The target is UPF0235 protein GGD90_000738, a small bacterial protein, here possibly only one domain of it. The binder is a nanobody, a single antibody domain that usually meets its target through three loops, CDR1 to CDR3, held on a framework. Both chains are numbered straight along the sequences shown, so binder numbers may differ from standard antibody schemes.

Target sequence: MAEWLDAVAGGCLLTLHIQPGAKKSEVVGVHGDALKIRLAAPPVDGRANEALIAFLATRLGLPKSALTLKSGQSSRRKRIEVSGAPADAESRLLGG

Starting binder sequence: QVQLQESGGGLVQAGGSLRLSCAKSGRTSSSYNTGWFRQAPGKEREFVAAIMRSDGSTNYADSVKGRFTILRDKGMNTAYLQMNSLEPEDTAVYYCAAYRLGRDPEGNEEFWGQGTQVTVSS

Backbone model:
């Protein structure tokens, strides 16, 4: 449906644009073919990635182990696979 | 500090049913969400189902939705996975997890059981 959310076998793939260094973590909205997220984390590769996975896990109600960074370890454009994504994943991420 | 013990696995024919149990013990064991994962030979561990501590809401992987049901007892120390209409593709080691979701990134914890084997023969 949304360009930033693709169905894959066993879940979905999220395409994200990440802005670290924010005061709080929040979904900003659609940014091109990606979902833009501000993160309350320093712009340090490991910390930003950990914060992103924890943020998404909480929004989706899943354990962190259900989410895998597939690409963009050192990039603001990231792809994360969600194993067993809930049917309402899009609305959970957009509306909170 | 949370210990998990799965039980109820075994051999079952396709179309059959099994109920898995996950007993949680330890300090504050009832304060965690419960999830089930599985890992088939040669594959990555995958999410199956979860139930939220706060309101009892559930999430399911698409591959099991409509066939599997996650339940918990009133004390929230035991969770169950009722598996109906089992298929050979459901063959895996099933793991129970206890997890907590934090508002901050550091608040997410996960604890895991040792797993129980489910084998579905055709």
């Amino acid at each position: 449906m949304a360009e930033w959310l693709d169905a894959v076998a066993g879940g979905c793939l999220l395409t994200l644009h990440i802005q670290p260094g924010a005061k709080k973590s929040e979904v900003v909205g659609v940014h091109g073919d990606a979902l833009k997220i501000r993160l309350a984390a320093p712009p340090v590769d490991g910390r930003a990635n950990e914060a992103l996975i924890a943020f998404l896990a909480t929004r989706l109600g899943l354990p962190k182990s259900a989410l895998t960074l597939k690409s963009g370890q050192s990039s603001r454009r990231k792809r994360i696979e969600v194993s067993g994504a809930p049917a309402d994943a899009e609305s959970r991420l957009l509306g909170g | 500090q949370v210990q998990l013990q799965e039980s109820g696995g075994g051999l079952v024919q396709a179309g059959g049913s099994l109920r898995l149990s996950c007993a949680k013990s330890g300090r504050t064991s009832s304060s965690y969400n419960t999830g089930w994962f599985r890992q088939a030979p040669g594959k990555e561990r995958e999410f199956v189902a979860a139930i939220m501590r706060s309101d009892g809401s559930t999430n399911y992987a698409d591959s099991v939705k409509g066939r599997f049901t996650i339940l918990r007892d009133k004390g929230m120390n035991t969770a169950y996975l009722q598996m109906n209409s089992l298929e050979p593709e459901d063959t895996a080691v099933y793991y129970c997890a206890a997890y907590r979701l934090g508002r901050d990134p550091e608040g997410n914890e996960e604890f895991w059981g040792q797993g129980t084997q489910v084998t579905v023969s055709s």

Every structure and every binding effect described here is a computer's prediction, not a laboratory measurement.

The site on the target joins a helix to the loop that follows it. A51 and T58 lie on helical ground, G61, L62 and P63 form the loop, and K64, S65 and A66 begin the next helix. S83 and G84 add a second loop at the edge. The surface is therefore mixed: greasy at L62 and P63, polar or charged at T58, K64 and S65, with exposed backbone at G61.

In the starting model, framework residues F37, F47 and W112 cover parts of the stretch from L62 to A66, and F47 also reaches S83 and G84. In CDR2, M52 touches G61 and N59 touches L62. CDR3 supplies the rest. The side chain of Y99 hydrogen-bonds to the backbone of G61 and rests against L62 and P63. L101 sits on T58 and G61, the backbone of G102 bonds to T58, P105 meets A51, and N108 lies against K64. E110 hydrogen-bonds to S65 and to the backbone of K64 and S65, and also touches P63. This starting design is the first incumbent.

### Mutant 1: positions 99 and 101

Two CDR3 substitutions are made together: Y to F at position 99 and L to R at position 101. Predicted affinity for this variant stays about the same, and the incumbent is kept. F99 loses the tyrosine's hydrogen bond to G61 but still packs against G61, L62 and P63. R101 keeps only a faint contact with T58, where L101 had covered T58 and G61. Elsewhere, the binder's E106 gains a salt bridge with the target's R47 and a contact with E50. That new charge pairing may offset what is lost.

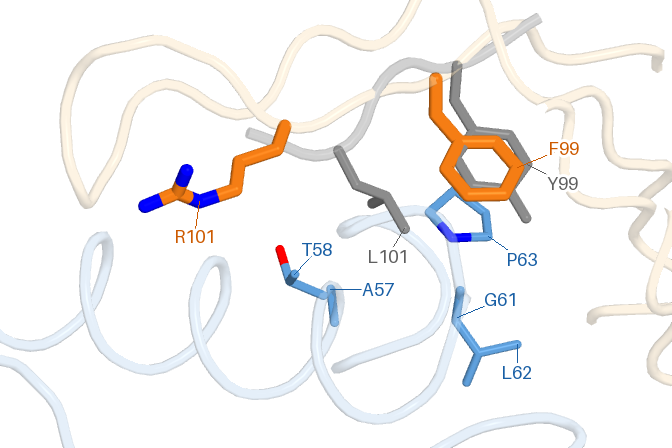
Y to F at position 99 and L to R at position 101, with the old side chains in gray, the new ones in orange, and target residues A57, T58, G61, L62 and P63 in blue. The close-ups each come from a single predicted structure, whose polar contacts are dashed; the text goes by what most predictions agree on, which may be fewer bonds.

### Mutant 2: positions 99 and 108

Y to F at position 99 returns, now with N to L at position 108, also in CDR3. In this variant, the predicted bond with the target is far weaker than in the incumbent, which stays. The model gives no trustworthy placement, so the new contacts cannot be read. In the incumbent, N108 lies against K64; a greasy leucine may suit that charged neighbor poorly, though the pairing leaves this open.

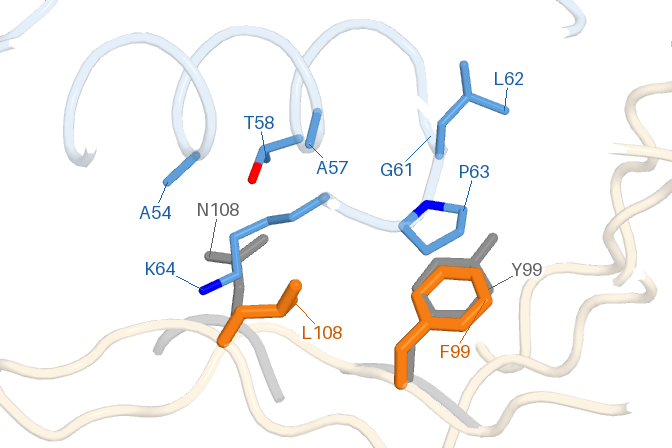
N to L at position 108 and Y to F at position 99, laid onto the earlier design's pose near L62, P63 and K64.

### Mutant 3: positions 99 and 101

Here Y to N at position 99 joins L to M at position 101. It seems from the prediction that this variant binds the target far less strongly than the incumbent, which is retained. Again no reliable pose emerges. Asparagine is polar like tyrosine but has no aromatic ring to lay against L62 and P63, a plausible weakness. The result cannot be divided between the two substitutions.

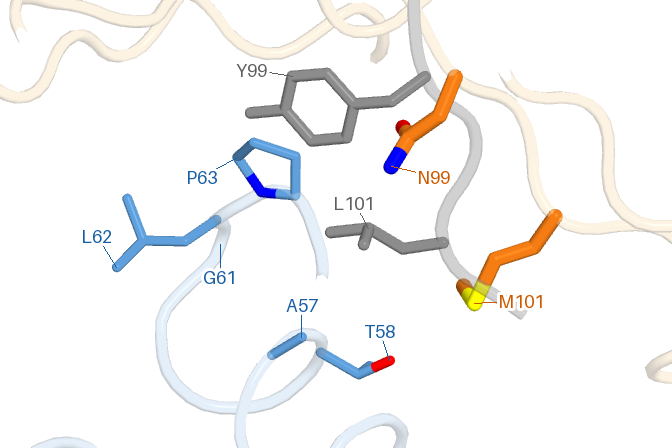
L to M at position 101 and Y to N at position 99, laid onto the earlier design's pose near T58, G61, L62 and P63.

### Mutant 4: positions 99 and 108

The substitutions are Y to I at position 99 and N to P at position 108. Together they are predicted to leave this binder less able to bind the target, so the incumbent stands. The modelled pose is too uncertain to show what replaces the old contacts. Isoleucine is greasy enough for L62 and P63 but lacks the hydroxyl that lets Y99 bond to G61, which may be part of the cost.

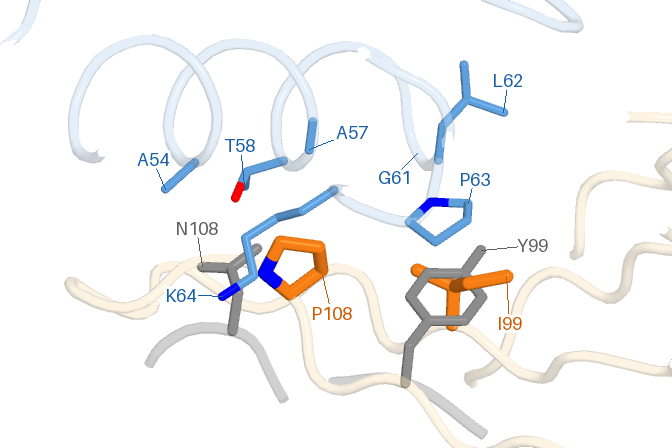
N to P at position 108 and Y to I at position 99, near G61, L62, P63 and K64.

### Mutant 5: positions 99 and 101

This mutant carries Y to R at position 99 and L to V at position 101. Here the pair lowers predicted binding sharply, and the incumbent remains. No dependable pose is available. The incumbent's tyrosine rests on L62 and P63; a charged arginine is probably a poorer partner for that greasy patch. Valine is also smaller than leucine, and its share of the loss is unknown.

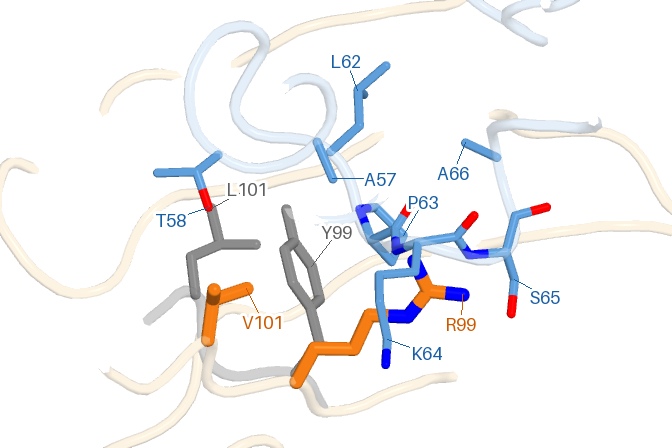
Y to R at position 99 and L to V at position 101, laid onto the earlier design's pose near T58, L62 and P63.

### Mutant 6: positions 101 and 110

L to A at position 101 is combined with E to K at position 110, near the end of CDR3. Per the model, binding relative to the incumbent moves far downward, and the incumbent is unchanged. The pose cannot be trusted. In the incumbent, E110 bonds to S65 and to the backbone of K64 and S65. Lysine reverses the charge and sets like beside like at K64, a likely source of trouble, while alanine also trims the side chain that covers T58 and G61.

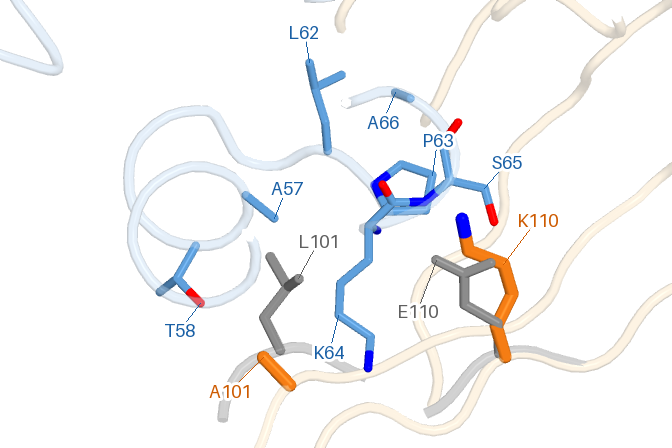
L to A at position 101 and E to K at position 110, laid onto the earlier design's pose near T58, P63, K64 and S65.

### Mutant 7: position 29

A single substitution, S to A at position 29, falls in CDR1. Predicted affinity for this variant goes up, and it becomes the new incumbent. Neither serine nor alanine has a steady contact with the target, and the one listed loss is E110's touch on P63. The contacts do not explain the gain.

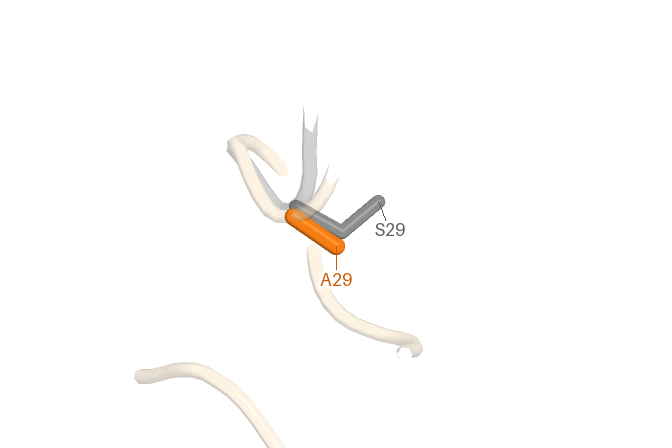
S to A at position 29, with no target residue close enough to be drawn.

### Mutant 8: positions 52 and 107

M to R at position 52, in CDR2, is paired with G to D at position 107, in CDR3. In this variant, the predicted bond with the target is stronger than in the incumbent, whose place it takes. M52 only packs against G61; R52 keeps that contact and adds a side-chain hydrogen bond to the G61 backbone. This extra polar contact may help. D107 has no steady contact, as G107 had none, and N108 loses its touch on A54 and its backbone bond to K64. The gain still belongs to the pair.

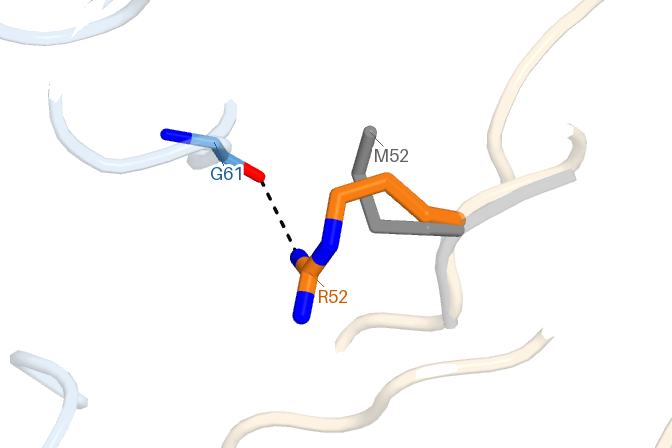
M to R at position 52, beside G61.

### Mutant 9: positions 102 and 104

G to S at position 102 and D to N at position 104 both fall in CDR3. It seems from the prediction that this variant binds the target more strongly than the incumbent, and it is carried forward. The backbone of residue 102 bonds to T58 before and after, and position 104 has no steady contact either way. The contacts therefore leave the improvement unexplained.

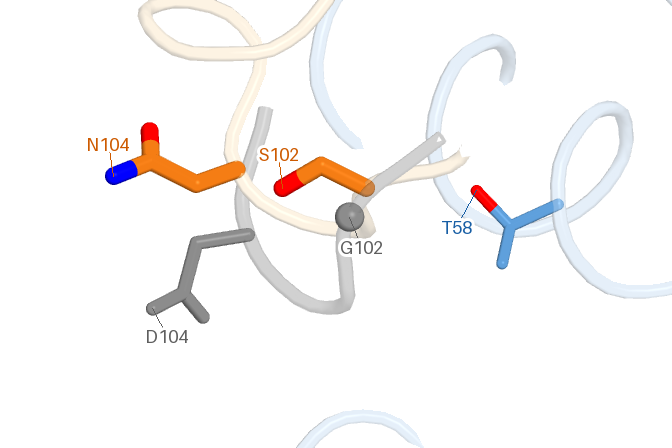
G to S at position 102 and D to N at position 104, near T58.

### Mutant 10: positions 102 and 110

The new incumbent receives S to R at position 102 and E to R at position 110. The pair is predicted to leave this binder far less able to bind the target, and the incumbent is kept. No reliable pose is found. E110 had bonded to S65 and to the backbone of K64 and S65, while also lying against K64. Arginine puts a second positive charge beside that lysine, a probable clash of charge, though S102R may contribute.

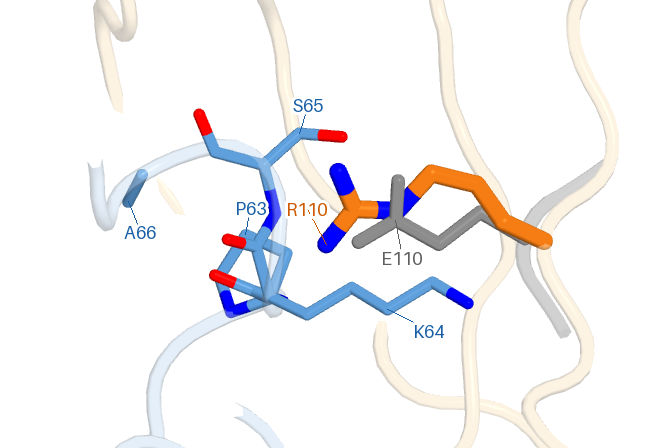
E to R at position 110, laid onto the earlier design's pose near P63, K64, S65 and A66.

### Mutant 11: position 108

N to K at position 108 is tested alone. Here the substitution lowers predicted binding, so the incumbent stays. N108 had held K64 through a backbone hydrogen bond; K108 makes no steady contact, and P105 loses its touch on A54. Repulsion between the binder's new lysine and the target's K64 would fit this result.

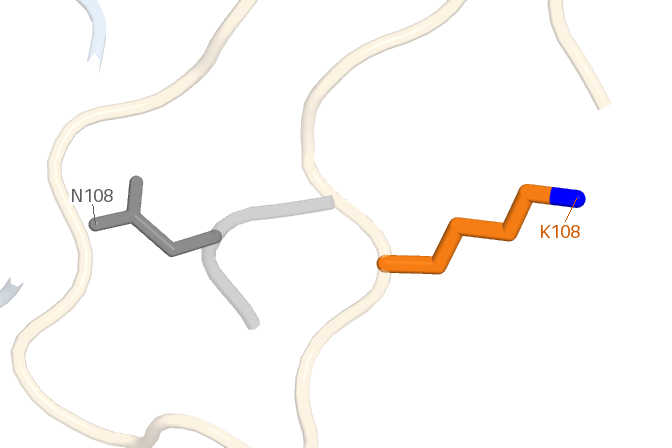
N to K at position 108, with the old binder laid onto the new pose and no target residue close enough to be drawn.

### Mutant 12: positions 101 and 110

L to M at position 101 comes with E to D at position 110. Per the model, binding relative to the incumbent moves downward, and the incumbent holds. M101 still covers T58 and G61. D110, however, only grazes K64 and loses the hydrogen bonds to K64 and S65, although N108 newly packs against K64. Aspartate keeps the charge but is shorter, so reach may be the problem.

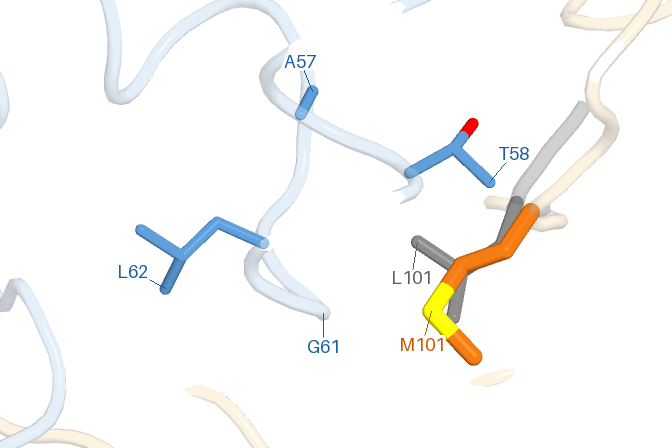
L to M at position 101, near T58, G61 and L62.

### Mutant 13: positions 102 and 103

Neighboring CDR3 residues change together: S to D at position 102 and R to K at position 103. Predicted affinity for this variant goes down, and the incumbent remains. D102 has only a slight contact with T58 in place of the backbone bond. R103 had packed against F55 and T58 despite lying near the like-charged R59; K103 has no steady contact. Small gains by N59 on G84, L101 on A57 and P105 on F55 do not appear to make up for these losses.

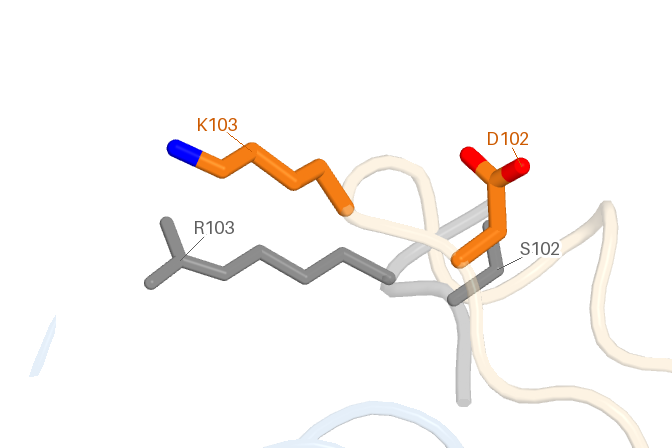
R to K at position 103 and S to D at position 102, with the old binder laid onto the new pose and no target residue close enough to be drawn.

### Mutant 14: position 105

P to D at position 105 is a single substitution in CDR3. In this variant, the predicted bond with the target is about as strong as in the incumbent, which is kept. P105 had touched E50, A51 and A54; D105 merely grazes A54. N108 gains a contact with K64, which may compensate.

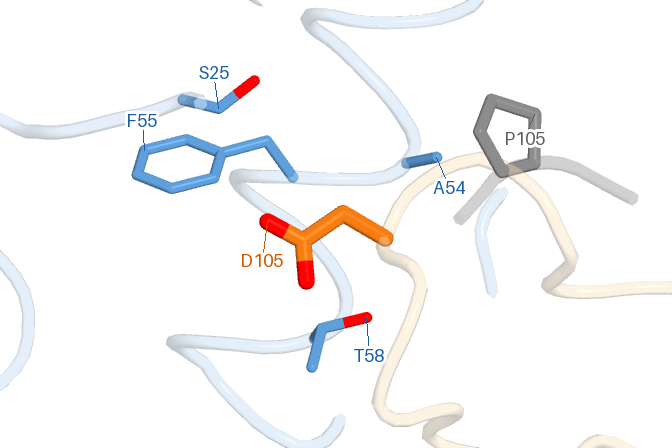
P to D at position 105, with the old binder laid onto the new pose near A54, F55 and T58.

### Mutant 15: positions 59 and 103

N to M at position 59, in CDR2, accompanies R to E at position 103. It seems from the prediction that this variant binds the target far less strongly than the incumbent, which stays. M59 packs against G61, L62 and P86 but loses N59's side-chain bond to the G84 backbone. E103 still covers F55 and T58, now without a like charge near R59. F37 and F47 gain contacts with A66 and S83, yet R52 loses its hold on G61. Lost polar bonds may outweigh the added packing.

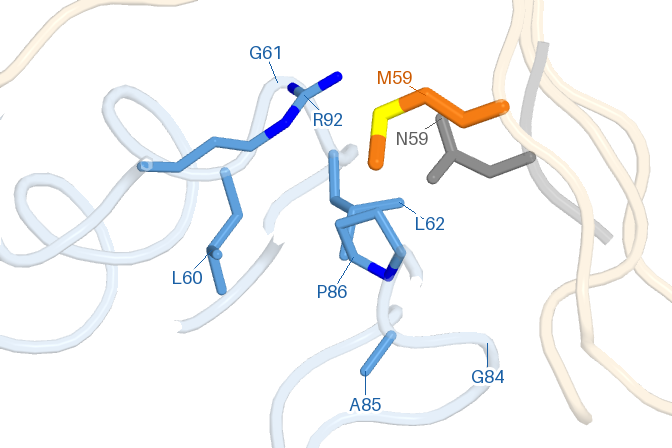
N to M at position 59, near G61, L62, G84 and P86.

### Mutant 16: positions 99 and 103

Y to L at position 99 is joined by R to I at position 103. The pair is predicted to leave this binder far less able to bind the target, and the incumbent is unchanged. With no dependable pose, the new contacts are unknown. Leucine lacks both the ring and the hydroxyl of Y99, a plausible part of the loss.

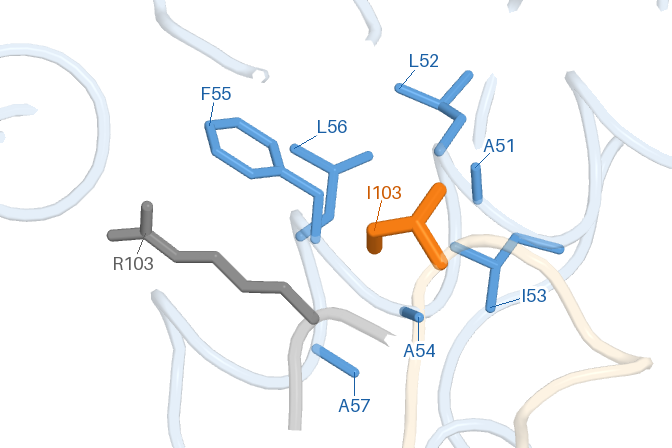
R to I at position 103, laid onto the earlier design's pose near A51, A54 and F55.

### The final design

The best design overall is mutant 9, which combines S29A, M52R, G102S, D104N and G107D. Its predicted binding is far better than the starting design's, and its modelled interface is confident.

Final binder sequence: QVQLQESGGGLVQAGGSLRLSCAKSGRTASSYNTGWFRQAPGKEREFVAAIRRSDGSTNYADSVKGRFTILRDKGMNTAYLQMNSLEPEDTAVYYCAAYRLSRNPEDNEEFWGQGTQVTVSS

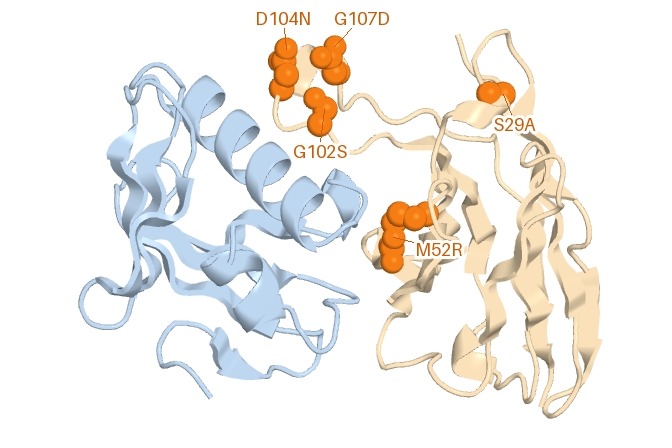
The whole final complex, with the target in pale blue, the binder in pale orange, and the side chains that differ from the start as orange spheres.

### What this target wants from a binder

The predictions favor an aromatic side chain with a hydroxyl at position 99, able to cover L62 and P63 while bonding to G61. Phenylalanine holds level in one pair and fails in another, so the hydroxyl's own worth is unsettled. At position 110 they favor glutamate: K, R and the shorter D all accompany losses, though always beside a second substitution.

Position 108 is best kept as asparagine; lysine, tested alone, is worse beside K64. Arginine at position 52 looks useful for G61, although it arrived with G107D. N59 and R103 are worth keeping, since every pair that alters them fares worse. Serine at position 102 belongs to a favorable pair, while R and D there belong to unfavorable ones. A greasy residue at position 101 suits T58 and G61, but its exact shape is unresolved, and arginine is tolerated once.

Position 105 seems freer, as aspartate matches proline. Alanine at position 29 helps for reasons the contacts do not show. Above all, the predictions advise against adding positive charge near K64 or giving up polar bonds to the loop backbone merely for more greasy contact.